Nanobody edits against a stress-response A/B barrel protein

The target is a stress-response A/B barrel domain-containing protein from the Bacteroidota/Chlorobiota group, and the binder is a nanobody, a single antibody domain of 126 residues. Every structure described here was modelled, and every binding outcome was predicted from those models; nothing was measured. Residues are numbered sequentially along each chain.

Target sequence: MLKHIVMFKLKEDYQGKDKSSLAKEIKEALEKLPSLIPQIKHYEVGINQLDDPRAYDIVLVSAFENKDELEIYRNHSAHKKTLEFILERALDAKVVDYFI

Starting design: QVQLVESGGGLVQAGGSLRLSCAVSGRTSDINAMGWFRQAPGKEREFVATIILEYDITLYADSVKGRFTISRDTAKNMVFLQMNSLKIEDTALYYCAVNGRRGYIAFEPAETYSYWGQGTQVTVSS

The two are predicted to dock like this:
């Protein structure tokens, strides 16, 4: 089992929407992917709720059977479209991938 | 270790078109994103467009969306900016930039890019 964890730092605003609204939109977009991409074994999206200057704004916690299954996910058209949506609203991303 | 050379700048009338080119040489195997920035006199450098190579995702600043198109030639390690419907506000020094670290995603902030060209001047007249 391969864990894929991504944290995003969001813009303060984008096209008139504040950071809280951006996080909700991204969460909704990401949460559509499990129904479209069968390789996803676990998929949790969390929005940061505690005030900390070190905190990022949104986290994806996901799991895949192996590295090949993660690659199928990465290349899936629905994932690429969702990633494009996120990248328009984000300033930075950090990733941790590990096997369990 | 990466060198970038921009070309294709010049003087053009408002409503006109230009195509910028950026030739990328050196240690190119680690490049994951290629982008364009611009700086008008007295202003901060601003994001124009980028292409994320791994995903073939293009991002544009709102001010240029629908008018500018970023593209690349993988075989020649080149990136292009097609600029249509040019406005006086597009007058700036245009920089090519790349992220030289594979697996890292470059974003709109300039600090996410590792290597920069010298720039090519674009001047839009009325």
């Amino acid at each position: 089992m391969l864990k894929h964890i991504v944290m995003f730092k969001l813009k303060e605003d984008y096209q008139g929407k504040d950071k809280s609204s951006l996080a909700k939109e991204i969460k909704e977009a990401l949460e559509k992917l499990p129904s479209l991409i069968p390789q996803i074994k676990h998929y949790e999206v969390g929005i940061n709720q505690l005030d900390d200057p070190r905190a990022y704004d949104i986290v994806l916690v996901s799991a895949f059977e192996n590295k090949d299954e993660l690659e199928i996910y990465r290349n899936h058209s629905a994932h690429k479209k969702t990633l494009e949506f996120i990248l328009e609203r984000a300033l930075d991303a950090k990733v941790v991938d590990y096997f369990i | 270790q990466v060198q970038l050379v921009e070309s294709g700048g010049g003087l053009v009338q408002a409503g006109g078109s230009l195509r910028l080119s950026c030739a990328v040489s050196g240690r190119t195997s680690d490049i994951n994103a290629m982008g364009w920035f611009r700086q008008a006199p007295g202003k901060e450098r601003e994001f124009v467009a980028t292409i994320i190579l791994e995903y073939d995702i293009t991002l544009y600043a709102d001010s240029v969306k629908g008018r500018f198109t970023i593209s690349r030639d993988t075989a020649k390690n080149m990136v292009f900016l097609q600029m249509n419907s040019l406005k006086i506000e597009d007058t700036a020094l245009y920089y090519c930039a790349v992220n030289g670290r594979r697996g890292y995603i470059a974003f709109e902030p300039a600090e996410t890019y590792s290597y920069w060209g010298q720039g090519t001047q674009v001047t839009v007249s009325s």

In its modelled pose, the starting design lay against a target helix and the strand and loop beside it. From the second binding loop (CDR2), Tyr55 packed on target Arg74, Lys80 and Leu83, Ile57 on Leu83, Glu84 and Leu87, and Leu59 on Leu87. From the third loop (CDR3), Ile105 touched Leu87, Phe107 reached Leu87, Ala90, Leu91, Asp92 and Ala93, and Pro109 packed on Leu91. Two salt bridges flanked this greasy center: Glu108 with target Lys11, and the framework residue Lys65 with target Glu88. The starting design was the first working design; each mutant was built on the working design of its moment and replaced it only if predicted to bind better.

The first mutant carried three edits: glutamate in place of Tyr55, tyrosine in place of Ile57 and asparagine in place of Phe107. All three old residues packed on the target, as just described. The predicted effect was strongly negative, and the working design stayed as it was. The model gave no trustworthy placement for the new side chains. One likely factor is that asparagine is too polar for the mostly nonpolar patch Phe107 had covered, though the three edits cannot be separated.

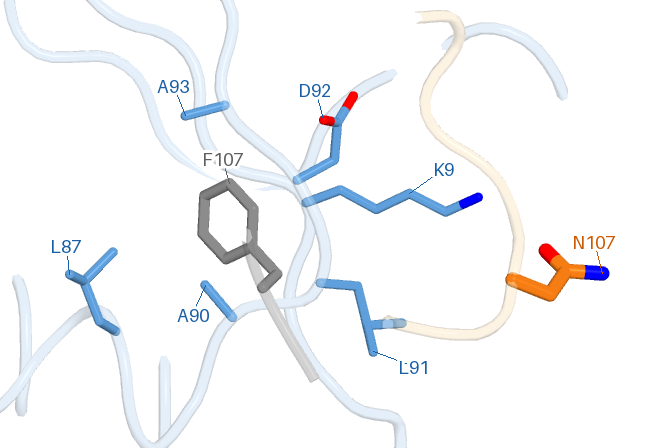
Asparagine (orange) in place of Phe107 (gray) on the binder, laid onto the earlier design's pose, with target residues Lys9, Leu87, Ala90, Leu91, Asp92 and Ala93 in blue. The close-ups each come from a single predicted structure, whose polar contacts are dashed; the description keeps to bonds found in a majority of the models.

The second mutant had a single edit, lysine in place of Leu59, the CDR2 residue resting on target Leu87. It was a poorer predicted binder, so Leu59 was kept. The model was unsure where the lysine would sit. A charged side chain is probably a weak substitute for leucine against another leucine.

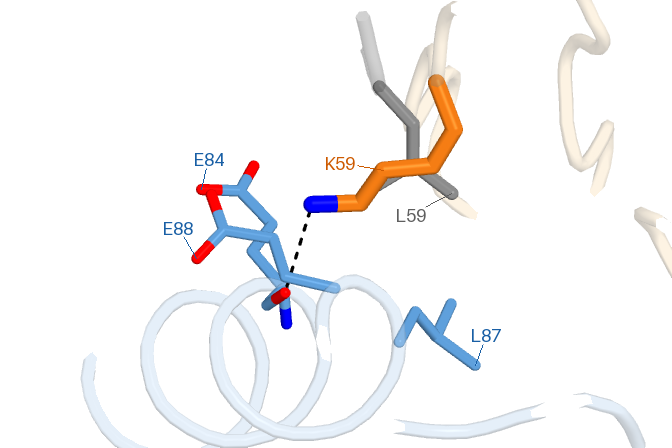
Lysine in place of the binder's Leu59, with target residues Glu84, Leu87 and Glu88.

Next came tryptophan in place of Tyr55, which packed on target Arg74, Lys80 and Leu83. Predicted binding was stronger, and Trp55 entered the working design. The tryptophan kept all three contacts, and its side chain added a hydrogen bond to the backbone of Arg74. Its larger aromatic surface and the extra bond plausibly account for the gain, and here no other edit shares the credit.

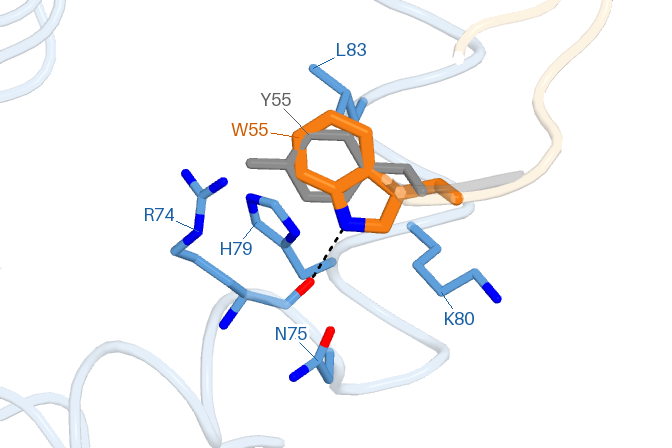
Tryptophan in place of the binder's Tyr55, with target residues Arg74, Asn75, His79, Lys80 and Leu83.

The following mutant had four edits: lysine in place of Ile52, histidine in place of Arg102, tyrosine in place of Glu108 and phenylalanine in place of Pro109. Ile52 sat at the edge of contact with target Leu87, Arg102 had no lasting contact, Glu108 held its salt bridge with Lys11, and Pro109 packed on Leu91. This mutant was much less likely to bind, by the model, and none of the edits was kept. No reliable pose emerged. Lysine 52 would put a charge beside Leu87, which may have hurt, but the blame cannot be divided among four edits.

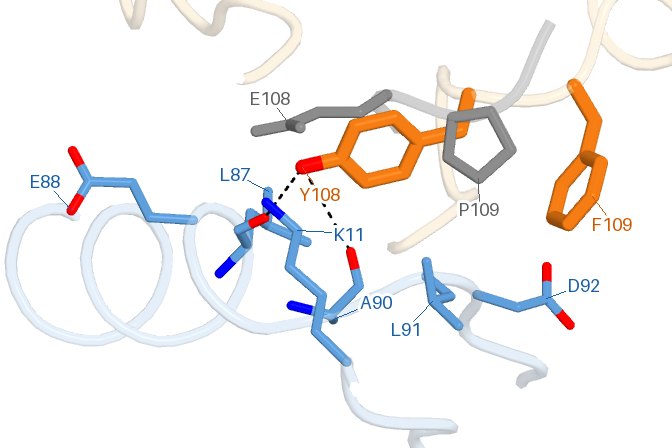
Tyrosine in place of Glu108 and phenylalanine in place of Pro109 on the binder, with target residues Lys11, Leu87, Glu88, Ala90, Leu91 and Asp92.

Four more edits were then combined: tryptophan in place of Leu53, tyrosine in place of Trp55, serine in place of Tyr104 and arginine in place of Glu108. Leu53 had no steady contact, and Tyr104 only grazed target Lys94. Trp55 had its packing and hydrogen bond at Arg74, and Glu108 its salt bridge with Lys11. The mutant was expected to reduce affinity greatly, and the working design was unchanged. The new side chains could not be placed with confidence. Arginine at 108 would swap an attraction to Lys11 for a repulsion, a probable part of the loss.

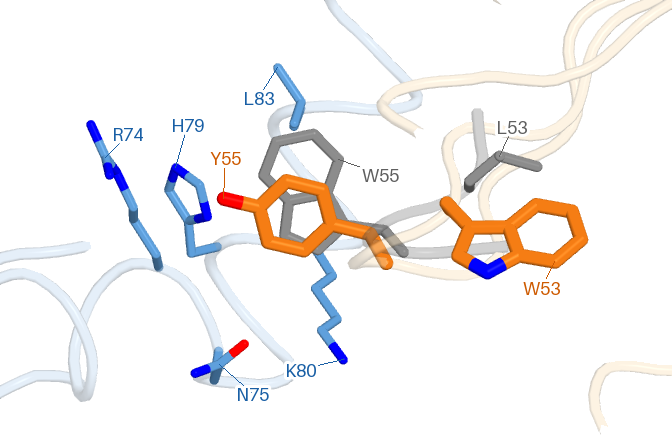
Tyrosine in place of Trp55 and tryptophan in place of Leu53 on the binder, with target residues Arg74, Asn75, His79, Lys80 and Leu83.

A single edit followed: proline in place of Ile57, which packed on target Leu83, Glu84 and Leu87. Predicted binding was far weaker, so Ile57 stayed. The modelled position of the proline was not dependable. Proline is smaller and more rigid than isoleucine, and it probably fills this greasy contact less well.

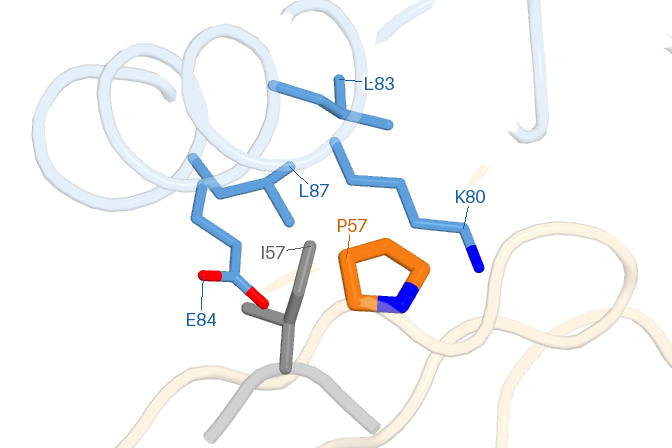
Proline in place of the binder's Ile57, with target residues Lys80, Leu83, Glu84 and Leu87.

The next mutant combined valine in place of Met34, lysine in place of Thr58, arginine in place of Ala106 and tyrosine in place of Glu108. Met34 and Ala106 had no steady target contact, Thr58 skimmed Glu84, and Glu108 held Lys11. This was a better predicted binder, and all four edits were carried forward. The pose shifted. Tyr108 now packed on Lys11, with its side chain hydrogen-bonded to the backbone of Leu87, while Arg106 packed on Asp92. Lys65 bonded to both Tyr14 and Glu88, and Ile105 gained Ala93, but Phe107 lost its packing on Leu87, Ala90 and Leu91. The new contacts may outweigh those lost; which edit mattered most is unknown.

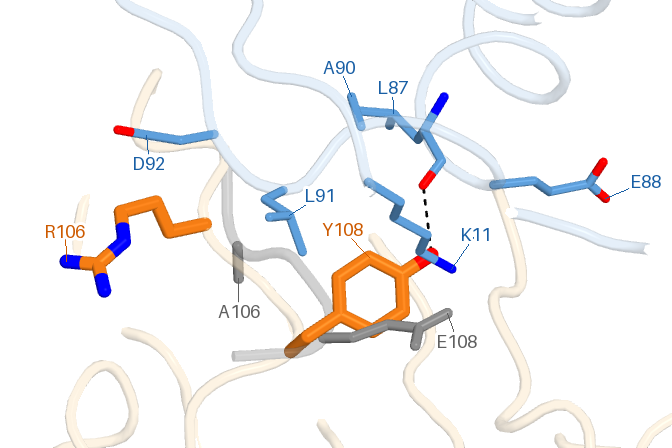
Tyrosine in place of Glu108 and arginine in place of Ala106 on the binder, with target residues Lys11, Leu87, Glu88, Ala90, Leu91 and Asp92.

On this new working design, one mutant put tyrosine in place of Trp55, tyrosine in place of Ile105 and arginine in place of Tyr108. Trp55 still gripped the Arg74 region, Ile105 packed on target Phe8, Leu87 and Ala93, and Tyr108 touched Lys11 and Leu87. The predicted effect was strongly negative, and nothing was kept. Tyr55 held its packing but not the hydrogen bond. Tyr105 touched Leu83, Ala93 and Val95, and Arg106 formed a salt bridge with Asp92. Arg108 kept the bond to Leu87's backbone but sat near Lys11, where two positive charges should repel, a likely contributor.

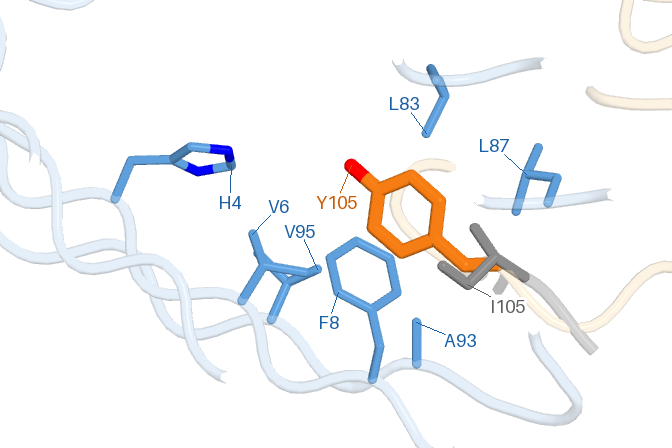
Tyrosine in place of the binder's Ile105, with target residues His4, Val6, Phe8, Leu83, Leu87, Ala93 and Val95.

Another mutant paired tyrosine in place of Trp55 with arginine in place of Ile105, lysine in place of Tyr108 and serine in place of Pro109. The first three old residues made the contacts just described; Pro109 no longer had a steady one. The mutant was a far poorer predicted binder and was set aside. Its interface was not resolved with any certainty. Arginine at 105 would bring charge to a nonpolar patch, one plausible cause among several.

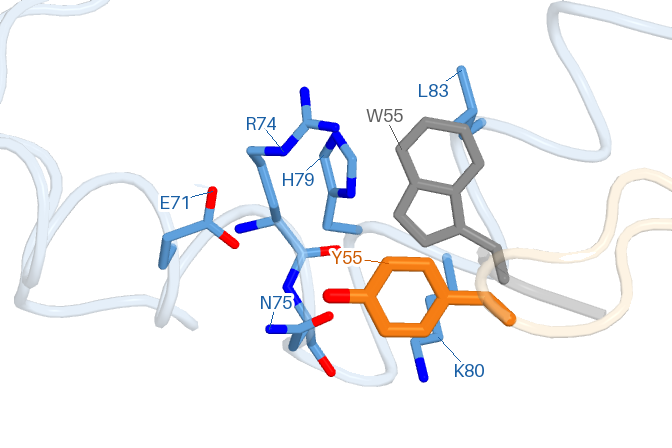
Tyrosine in place of the binder's Trp55, laid onto the earlier design's pose, with target residues Glu71, Arg74, Asn75, His79, Lys80 and Leu83.

Then came arginine in place of Lys58, valine in place of Leu59, leucine in place of Arg106 and proline in place of Tyr108. Lys58 just brushed target Glu84, Leu59 packed on Leu87 and Glu88, Arg106 packed on Asp92, and Tyr108 held Lys11 and Leu87. By the model, this combination was much less likely to bind, and the working design stood. The contacts could not be read reliably. Proline has neither the aromatic ring nor the hydroxyl of Tyr108, so that anchor was probably lost.

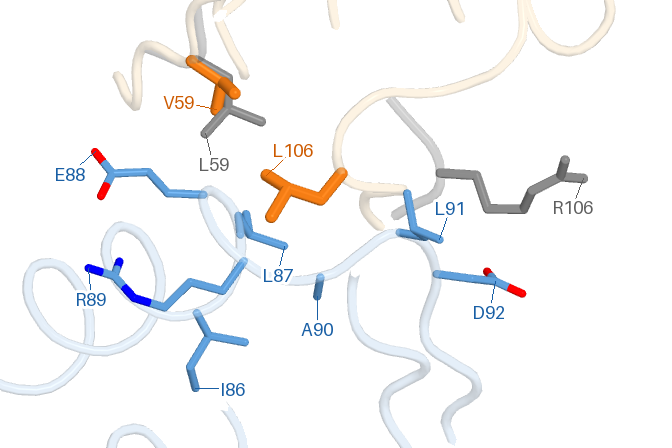
Leucine in place of Arg106 and valine in place of Leu59 on the binder, laid onto the earlier design's pose, with target residues Ile86, Leu87, Glu88, Arg89, Ala90, Leu91 and Asp92.

The next set was tyrosine in place of Trp55, threonine in place of Lys58, threonine in place of Ile105 and glutamate in place of Tyr108. The old residues touched, in turn, the Arg74 region, the fringe of Glu84, the Phe8–Leu87–Ala93 patch, and Lys11 with Leu87. Predicted binding was far weaker, and no edit was adopted. Again the model offered no firm pose. Threonine is smaller and more polar than isoleucine, which may have weakened the packing at 105.

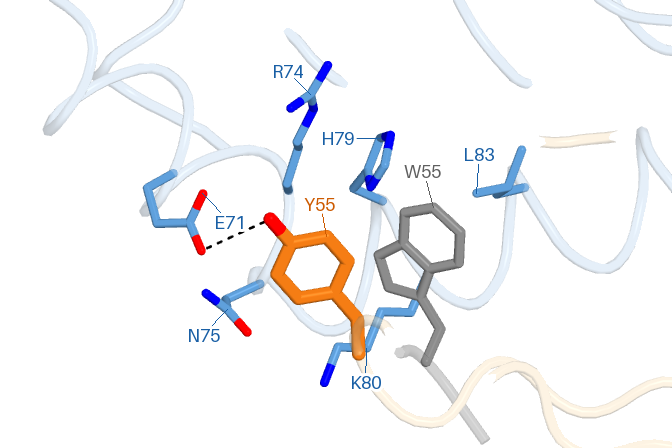
Tyrosine in place of the binder's Trp55, with target residues Glu71, Arg74, Asn75, His79, Lys80 and Leu83.

Position 57 was edited alone again, with valine in place of Ile57, which packed on target Leu83, Glu84 and Leu87. This small change was expected to reduce affinity greatly, and Ile57 remained. The valine's placement was uncertain. Valine is just as greasy but slightly smaller, so lost packing is the likeliest reason, though the size of the drop is surprising.

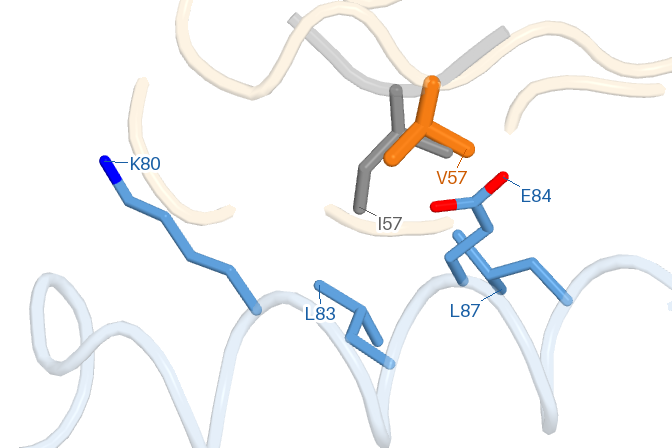
Valine in place of the binder's Ile57, with target residues Lys80, Leu83, Glu84 and Leu87.

The mutant after that had tyrosine in place of Trp55, glycine in place of Asp56, phenylalanine in place of Ile105 and serine in place of Tyr108. Asp56 had no steady target contact; the other three made their usual ones. The predicted effect was strongly negative, leaving the working design intact. No pose could be trusted. Serine is too small to replace the broad contact of Tyr108, which may explain part of the result.

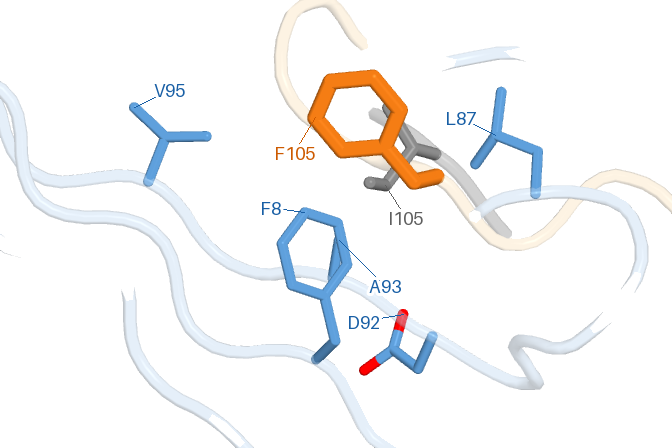
Phenylalanine in place of the binder's Ile105, with target residues Phe8, Leu87, Asp92, Ala93 and Val95.

Next, tyrosine in place of Trp55 was joined by isoleucine in place of Gly103, tryptophan in place of Ile105 and arginine in place of Tyr108. Gly103 touched nothing steadily, and the others were placed as before. This was a far poorer predicted binder, and it was not kept. Trp105 packed on Phe8, Leu83, Leu87 and Ala93. Tyr55 kept Arg74 and Leu83, and its own backbone bonded to Lys80. Arg108 bonded to the backbone of Leu87 and Ala90 but again sat near Lys11. Glu54 lost a salt bridge with Arg74, and Leu59 its contact with Glu88. Those losses and the charge clash plausibly outweighed the packing at 105.

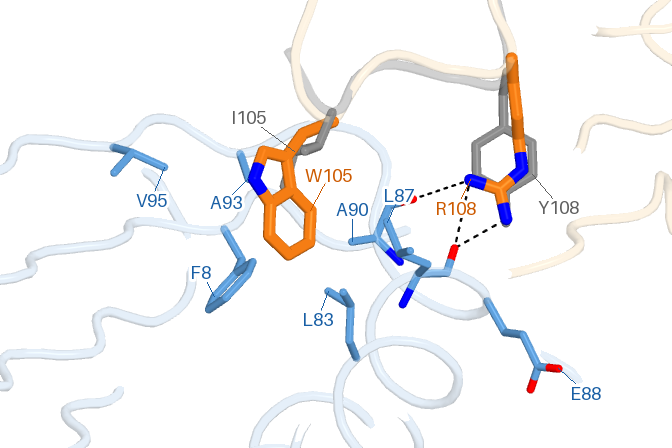
Tryptophan in place of Ile105 and arginine in place of Tyr108 on the binder, with target residues Phe8, Leu83, Leu87, Glu88, Ala90, Ala93 and Val95.

Tryptophan in place of Ile105 was then made alone, the isoleucine having packed on Phe8, Leu87 and Ala93. It was more likely to bind, by the model, and Trp105 joined the working design. It packed on Leu83, Leu87 and Ala93, while Ile57 let go of Leu87. The larger aromatic surface probably helped. The edit also shows that Trp105 by itself was not what sank the previous mutant.

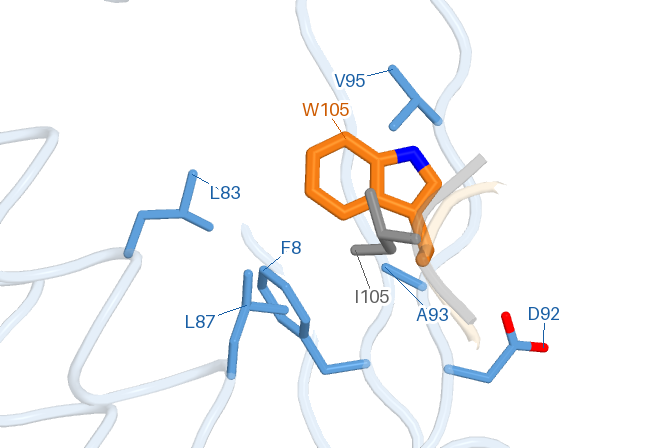
Tryptophan in place of the binder's Ile105, with target residues Phe8, Leu83, Leu87, Asp92, Ala93 and Val95.

Four edits came next: threonine in place of Ile57, glycine in place of Leu59, tyrosine in place of Phe107 and aspartate in place of Tyr108. Ile57 packed on Lys80, Leu83 and Glu84, Leu59 on Leu87 and Glu88, Phe107 only skirted Leu87, and Tyr108 held Lys11 and Leu87. Predicted binding was far weaker, and all four were dropped. The model could not settle the interface. Threonine and glycine would strip away much of CDR2's nonpolar surface, a likely cause.

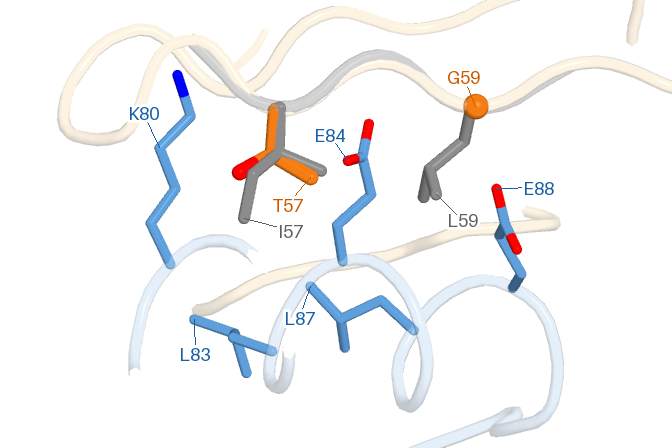
Threonine in place of Ile57 and glycine in place of Leu59 on the binder, laid onto the earlier design's pose, with target residues Lys80, Leu83, Glu84, Leu87 and Glu88.

Another mutant had leucine in place of Asn99, serine in place of Tyr104 and serine in place of Glu111. Only Tyr104 came near the target, grazing Asp92. The mutant was expected to enhance affinity, and all three edits were carried forward. None of the new residues touched the target steadily, though Phe107 regained its packing on Leu87. The contacts do not otherwise explain the gain.

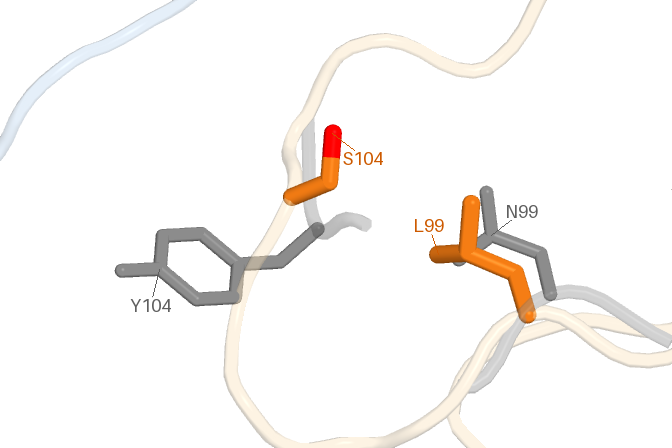
Serine in place of Tyr104 and leucine in place of Asn99 on the binder, with no target residue close enough to be drawn.

In the mutant that followed, asparagine took the place of Tyr108, which packed on Lys11 and hydrogen-bonded to the backbone of Leu87. It was a poorer predicted binder, and Tyr108 was retained. The asparagine made no steady contact. It is smaller and has no aromatic ring, which probably cost both interactions.

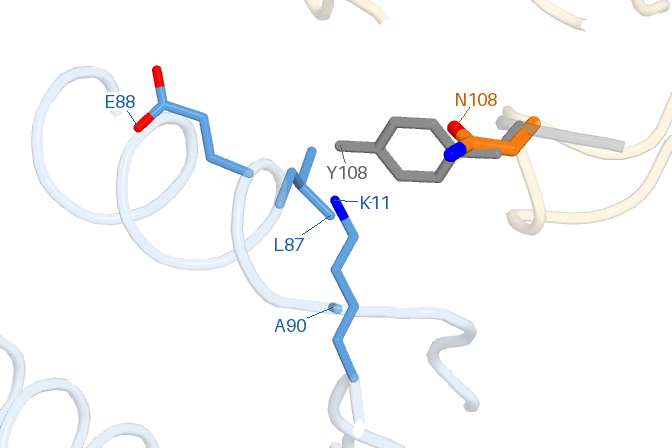
Asparagine in place of the binder's Tyr108, with target residues Lys11, Leu87, Glu88 and Ala90.

The best design overall was therefore the one with Leu99, Ser104 and Ser111, built on the earlier gains at 34, 55, 58, 105, 106 and 108. It was a far better predicted binder than the starting design, and its modelled interface was confident.

Final design: QVQLVESGGGLVQAGGSLRLSCAVSGRTSDINAVGWFRQAPGKEREFVATIILEWDIKLYADSVKGRFTISRDTAKNMVFLQMNSLKIEDTALYYCAVLGRRGSWRFYPASTYSYWGQGTQVTVSS

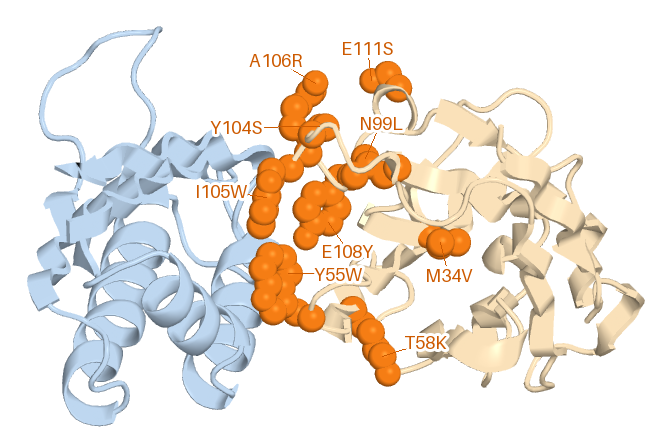
The whole final complex, with the target in pale blue, the binder in pale orange, and the side chains that differ from the starting design as orange spheres.

For this target, the predictions favor a greasy, aromatic center framed by well-matched charges. Position 55 wants tryptophan, which beat tyrosine when tested alone. Position 57 wants isoleucine: valine and proline each failed alone, and tyrosine and threonine failed in groups. Leucine suits 59, where lysine alone did worse. Tryptophan at 105 beat isoleucine in a clean test. Tyrosine at 108 arrived in a group, so its gain over glutamate is unproven, but replacing it with asparagine alone did cost predicted binding.

At the edges, Lys65 pairs with target Glu88, Glu54 with Arg74, and Arg106 lies against Asp92. The first two were never edited, and Arg106 was never tested alone, so their worth is inferred from contacts. What to avoid is clearest in CDR2: smaller or charged side chains where Ile57 and Leu59 meet the helix. Lysine or arginine at 108, near target Lys11, also looks unwise, though each appeared only alongside other edits. Finally, the gain from positions 99, 104 and 111 is a reminder that residues without steady contacts can still shift a prediction, for reasons the contacts do not show.